Client: What are the two sequences?

Consultant: The target, an Abi family protein from Bacteroidota, or possibly one domain of it: MVTEDIKLILKNLIKSGILPKTMSTRKVVEYLNSKEYHRAKLYLPEFKELLGRRRIGADKNFEFDTLKVIEFEMELQGTISFPVN

The starting minibinder: DEEEEEEEEEEERRLRRRFLELLNRNGFSEIMKKVATQIVKHIVFFKKNLSREDIKNMIDMIKDLIDEQPPGSLVRKILIFIVELLMELLNQ

Modelled complex:
Amino acid sequence: MVTEDIKLILKNLIKSGILPKTMSTRKVVEYLNSKEYHRAKLYLPEFKELLGRRRIGADKNFEFDTLKVIEFEMELQGTISFPVN
Amino acid sequence: DEEEEEEEEEEERRLRRRFLELLNRNGFSEIMKKVATQIVKHIVFFKKNLSREDIKNMIDMIKDLIDEQPPGSLVRKILIFIVELLMELLNQ
Repeated sequence: MVTEDIKLILKNLIKSGILPKTMSTRKVVEYLNSKEYHRAKLYLPEFKELLGRRRIGADKNFEFDTLKVIEFEMELQGTISFPVN
Repeated sequence: DEEEEEEEEEEERRLRRRFLELLNRNGFSEIMKKVATQIVKHIVFFKKNLSREDIKNMIDMIKDLIDEQPPGSLVRKILIFIVELLMELLNQ
């Protein structure tokens, strides 16, 4: 199935170091490039499990699982979209 | 600082354009073009701070992963494309 192949490709990209294991909140906002998915939205409780959000240290710093962020973006598209921007 | 940011954005756009040209030469199906396009987006988005040595090591690792894939498989074709992208980064 294409979805399983995509996941395998993404895992290999992470294993090789091309993709990072985690992303900062800023990177997630930039990656999603959507007015709906701004910083405050990503801090809501429902996105903790969905995007693998974790607090880093004592401050308001968070990291997100790169694989989950990419899978989420692909699901938002309904299909794998052609980036135009 | 603003000039530096604009130069980085322009470089990113040029790189994305070159990668999409390489993608279009590969004869991928429409579904695979969409997958490869997302991979281009990821690589361009995350490429900063990669040294030439990092890129060379990534190429070697991806080549090993290619060898693990069945000939003609979808994953193998995409991994080969990724090597092409990484080699393009080295030629900058």

Client: And the site?

Consultant: Three binder helices meet a largely hydrophobic target surface, including Ile6, Ile9, Leu13, Ile18, Leu19, Tyr31 and Met74, with charged Asp5, Lys27, Glu30 and Glu73 nearby. All structures and binding changes here are computed, not measured.

Client: The first mutant pairs Glu21→Arg, away from the interface, with Leu79→Phe in helix 3, where leucine grazes target Asn12. Does it hold on more tightly?

Consultant: Seemingly yes, and this becomes the working design. Phe79 rests against target Ile9 and Asn12, while Arg21 makes no lasting contact. The ring plausibly covers more hydrophobic surface, though neither change is tested alone.

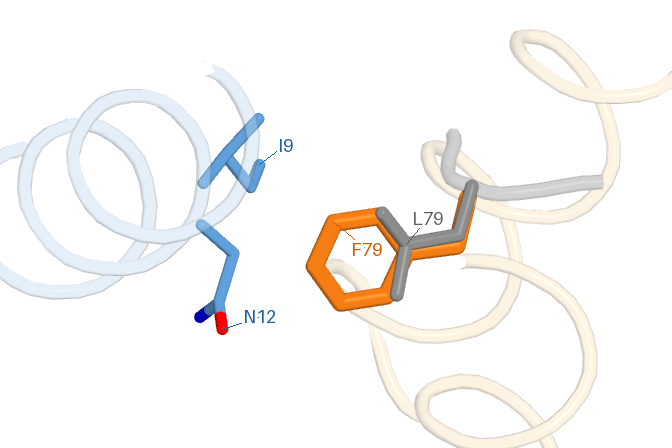
Leu79→Phe beside target Ile9 and Asn12, with the old side chain gray, the new one orange and target residues blue. These views use one predicted model apiece and draw its polar contacts as dashes; a bond that most other predictions lack is treated as absent in the text.

Client: Take His42→Glu with Phe46→Leu in helix 1. The histidine hydrogen-bonds to target Tyr31 and touches Ile70; the phenylalanine covers target Leu19, Pro20, Met23 and Tyr31. Is binding retained?

Consultant: The prediction falls short of the working design. Glu42 touches target Leu19 and Tyr31 and pairs with Lys27, but Leu46 reaches only Ile18. Charge in a greasy patch or the lost ring could be responsible.

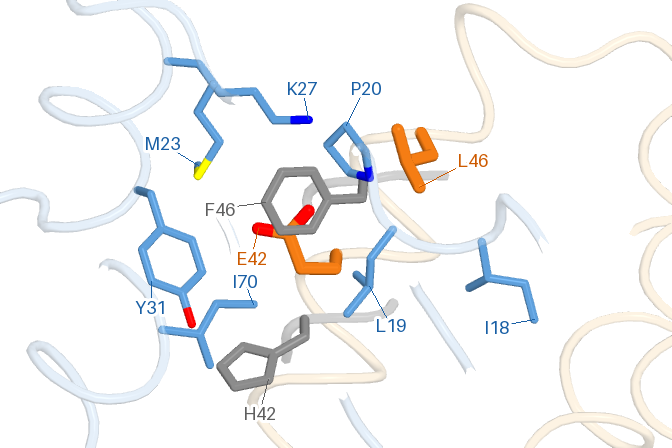
His42→Glu and Phe46→Leu among target Leu19, Pro20, Met23, Lys27 and Tyr31.

Client: Val75 in helix 3 sits against target Asp5, Leu8 and Ile9. Is Val75→Met a good idea?

Consultant: Predicted binding drops sharply, and the binder cannot be placed reliably. Perhaps the longer side chain has no room against that target helix.

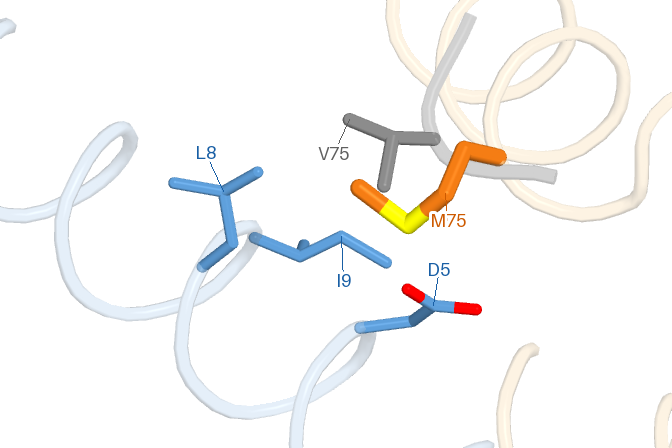
Val75→Met beside target Asp5, Leu8 and Ile9.

Client: How does Ile31→Leu look? That helix 1 residue has no consistent target contact.

Consultant: Unremarkable, with predicted binding about unchanged. Leucine reaches target Val2, apparently too peripheral a contact to matter.

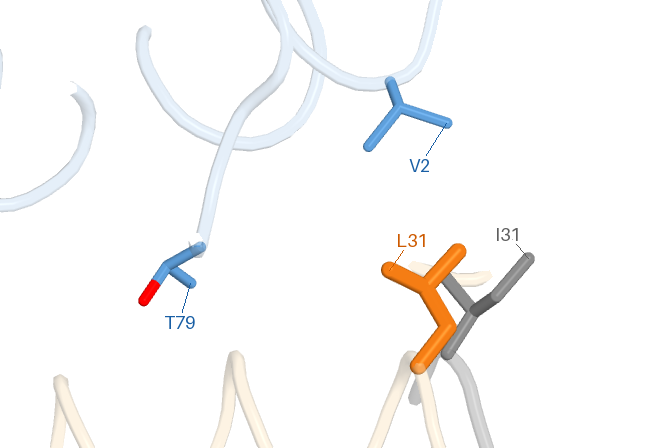
Ile31→Leu near target Val2 and Thr79.

Client: Leu65 in helix 2 touches target Asn12, and Ile82 in helix 3 touches target Leu13. Where does Leu65→Asn with Ile82→Met rank?

Consultant: Far below the working design in the predictions, with no dependable binding arrangement. Either change might disturb the interface or the packing between binder helices.

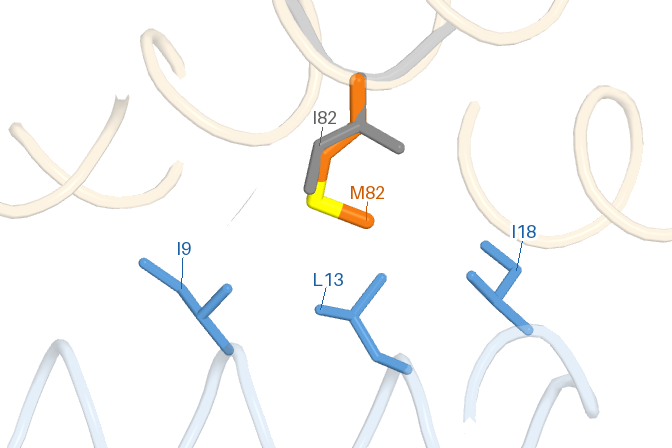
Ile82→Met near target Ile9, Leu13 and Ile18.

Client: Gln38 in helix 1 touches target Met74 and hydrogen-bonds to Gln77. What does Gln38→Arg do to the bound state?

Consultant: It is greatly stabilised in the model, making this the working design. Arg38 touches target Ile6 and takes over binder Lys41's salt bridge to target Glu73. Binder Phe45 also gains a backbone hydrogen bond to target Lys27. Arginine probably suits a spot where its long stem meets hydrophobic surface and its tip meets an acid.

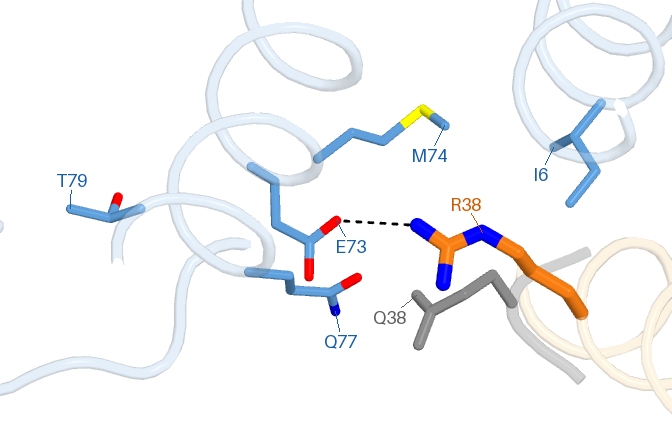
Gln38→Arg among target Ile6, Glu73, Met74 and Gln77.

Client: His42 now touches target Leu10, Tyr31 and Ile70, still hydrogen-bonding to the tyrosine. Does His42→Ala tighten the grip?

Consultant: By prediction, yes, and the working design takes it on. Alanine still meets target Tyr31 and Ile70, and the binder shifts, bringing its Arg38 and Ile39 against target Met74. Less bulk may let the helix settle better, outweighing the lost hydrogen bonds at positions 42 and 45.

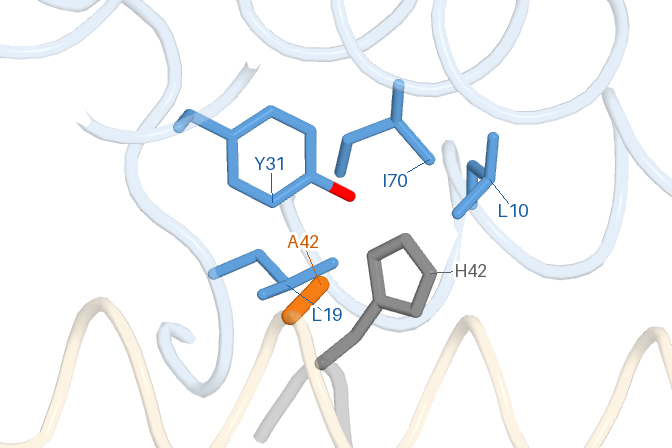
His42→Ala near target Leu10, Leu19, Tyr31 and Ile70.

Client: What about Leu50→Lys in the loop with Phe81→Leu in helix 3? Neither original residue steadily meets the target.

Consultant: Predicted binding is retained, without gain. The replacements also stay off the target, and losing some contacts from binder Ile43 and Lys47 seems to cost little.

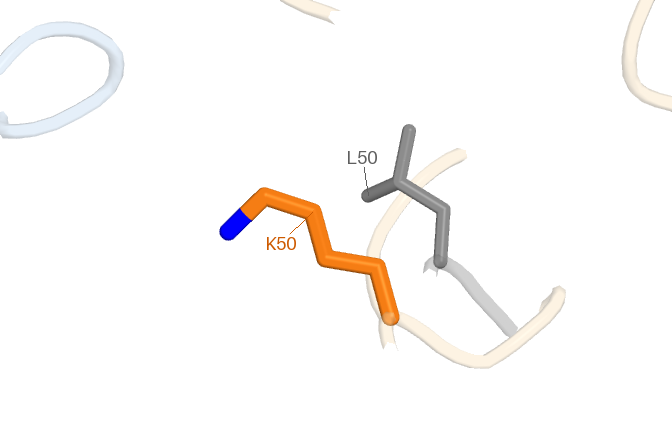
Leu50→Lys, with no target residue close enough to draw.

Client: Loop residue Lys47 hydrogen-bonds to the backbone of target Gly17 and leans on Ile18. Good idea or bad, Lys47→Gln?

Consultant: Neither, really; modelled binding holds steady. Glutamine bonds to the target's Ile18 backbone instead, so the positive charge looks dispensable.

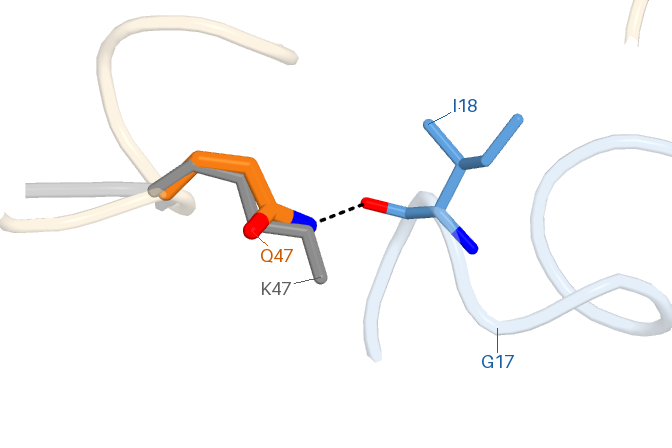
Lys47→Gln beside target Gly17 and Ile18.

Client: Phe45 in helix 1 lies against target Lys27, Glu30 and Tyr31. How does Phe45→Tyr look?

Consultant: Poor; predicted binding deteriorates, despite new hydrogen bonds to target Glu30 and the Lys27 backbone. These may not repay the cost of pulling the hydroxyl away from water.

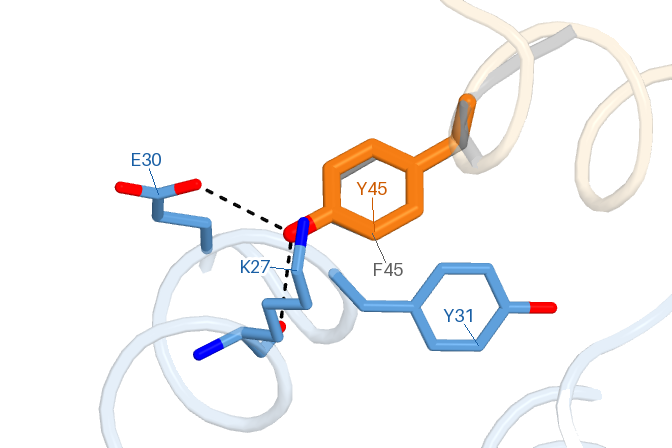
Phe45→Tyr beside target Lys27, Glu30 and Tyr31.

Client: Where does Lys47→Glu rank, reversing the charge that meets target Gly17 and Ile18?

Consultant: Level with the working design, as computed. Glutamate only brushes target Ile18, so even the hydrogen bond appears optional.

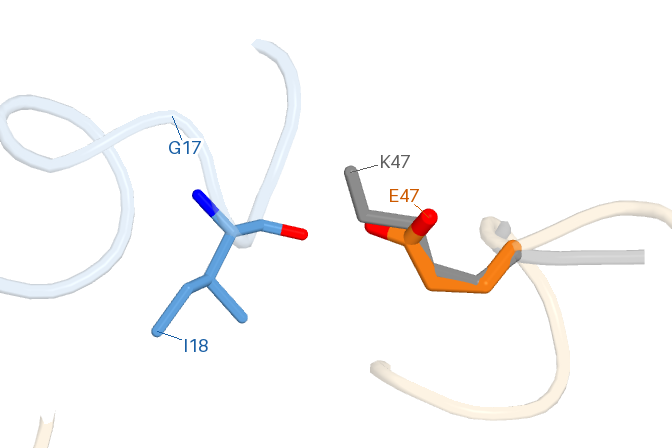
Lys47→Glu near target Gly17 and Ile18.

Client: Lys56 in helix 2 makes no regular target contact. How does Lys56→Arg affect the bound state?

Consultant: It is essentially unaltered in the model. Arginine keeps the charge and stays clear too, although binder Met32 picks up target Val2.

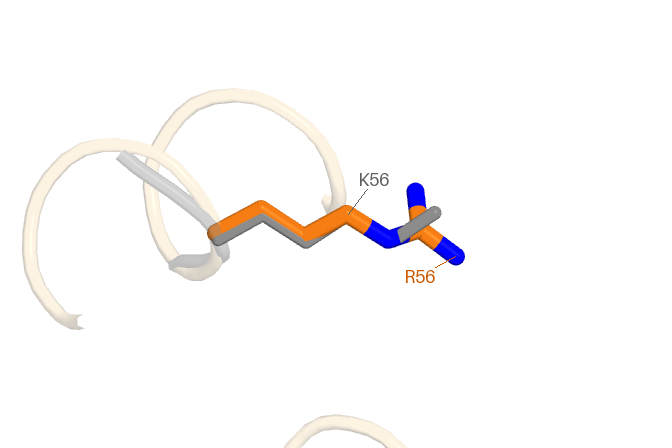
Lys56→Arg, with no target residue within drawing range.

Client: Met61 in helix 2 touches target Ser16 and Ile18. Does Met61→Leu hold on more tightly?

Consultant: Seemingly not; its predicted grip stays similar. Leucine loses target Ser16 but keeps Ile18, probably the more useful hydrophobic partner.

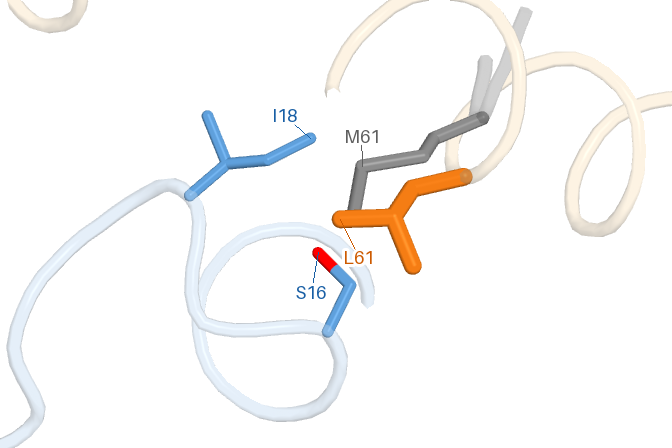
Met61→Leu beside target Ser16 and Ile18.

Client: Does Lys47→Leu, at that contact with target Gly17 and Ile18, match, beat or trail the working design?

Consultant: It is predicted to trail. Leucine makes no lasting target contact, and binder Ile39 trades target Leu10 and Met74 for Ile9. Since glutamine and glutamate are tolerated, this loop position may simply prefer a polar residue.

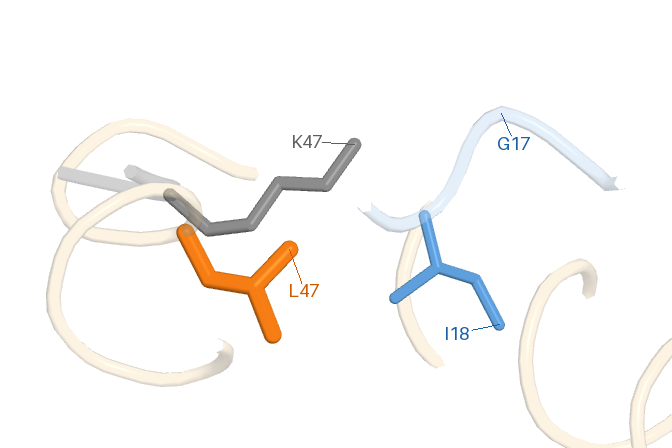
Lys47→Leu near target Gly17 and Ile18.

Client: Is Lys41→Arg with Leu74→Val a good idea? Lys41 in helix 1 now has no steady partner; Leu74 in helix 3 touches target Val2 and Asp5.

Consultant: Expected binding holds steady. Arg41 pairs with target Glu73 and bonds to the Tyr31 backbone, while Val74 just skims Asp5. Gain and loss may cancel, or both may be minor.

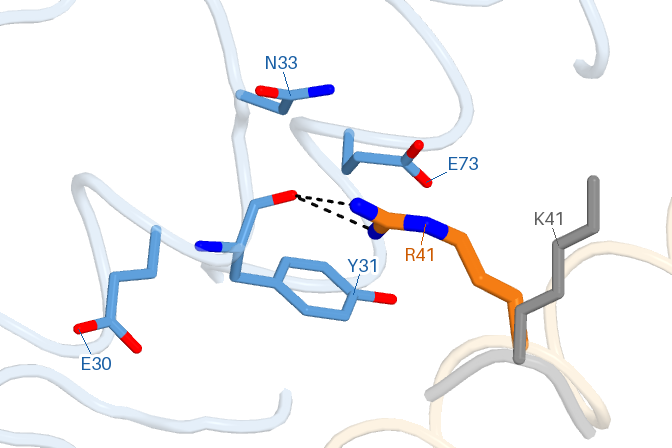
Lys41→Arg near target Glu30, Tyr31, Asn33 and Glu73.

Client: How does Phe46→Thr with Leu74→Ala look? The ring covers target Leu19, Pro20, Met23 and Thr66, and the leucine meets target Val2 and Asp5.

Consultant: Predicted binding is about unchanged. Thr46 keeps only target Pro20, and Ala74 grazes Met1 and Asp5. Binder Lys41 gains target Tyr31, but the contacts don't really explain such tolerance.

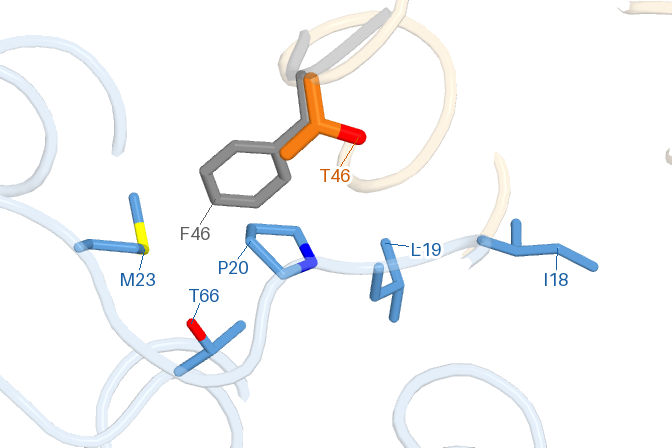
Phe46→Thr among target Ile18, Leu19, Pro20, Met23 and Thr66.

Client: Where does Val75→Leu with Phe79→Tyr rank? The valine touches target Asp5 and Ile9, the phenylalanine Ile9 and Leu13.

Consultant: Below the working design, by prediction. Leu75 keeps both partners, while Tyr79 loses target Leu13 and hydrogen-bonds to Asn12. Extra bulk at 75 would fit the methionine result, but the hydroxyl could equally be at fault.

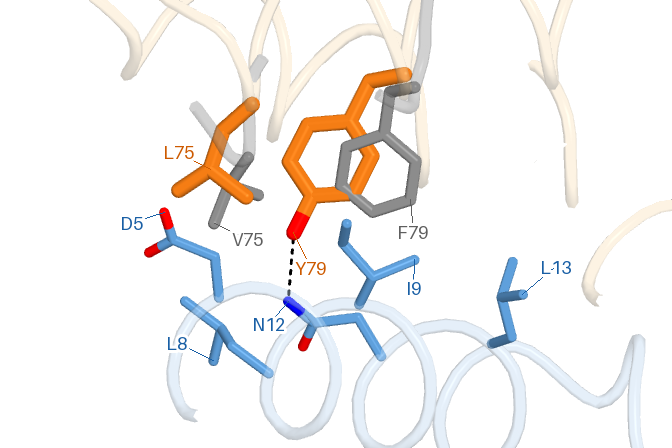
Val75→Leu and Phe79→Tyr along target Asp5, Ile9, Asn12 and Leu13.

Client: Ile31 now just brushes target Val2 and Thr79. What is the impact of Ile31→Met?

Consultant: The modelled bound state is much the same. Like leucine, methionine reaches target Val2 without evident benefit.

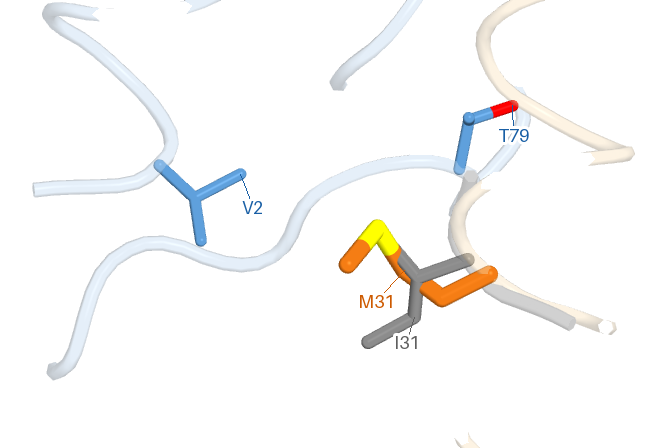
Ile31→Met near target Val2 and Thr79.

Client: Which design comes out best overall?

Consultant: The one carrying Glu21→Arg, Gln38→Arg, His42→Ala and Leu79→Phe. It is predicted to bind far better than the start, with a confidently modelled interface: DEEEEEEEEEEERRLRRRFLRLLNRNGFSEIMKKVATRIVKAIVFFKKNLSREDIKNMIDMIKDLIDEQPPGSLVRKIFIFIVELLMELLNQ

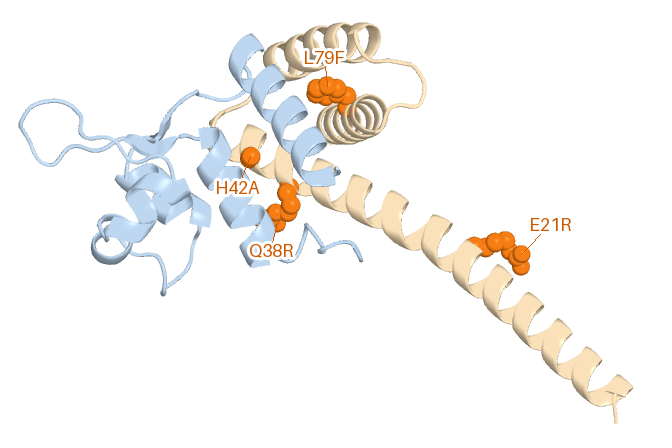
The final complex, with the target pale blue, the binder pale orange and side chains that differ from the start as orange spheres.

Client: So what does this target want from a binder?

Consultant: The predictions favor a broad hydrophobic face with a well-placed positive charge. On helix 1, that means arginine at 38 beside target Glu73 and Met74, small alanine at 42 against target Tyr31 and Ile70, and phenylalanine at 45. On helix 3, it means compact valine at 75 and probably phenylalanine at 79, both over target Ile9. Helix 2 supplies hydrophobic cover for target Ile18, and loop position 47 does best staying polar.

Binder positions 31, 56, 61 and 74 look tolerant of the changes tried, and even the ring at 46 can go in one pairing. The predictions argue against methionine at 75, tyrosine at 45 and leucine at 47, and against the pairs Glu42 with Leu46, Asn65 with Met82, and Leu75 with Tyr79. An extra hydrogen bond or salt bridge is no guarantee of better predicted binding here.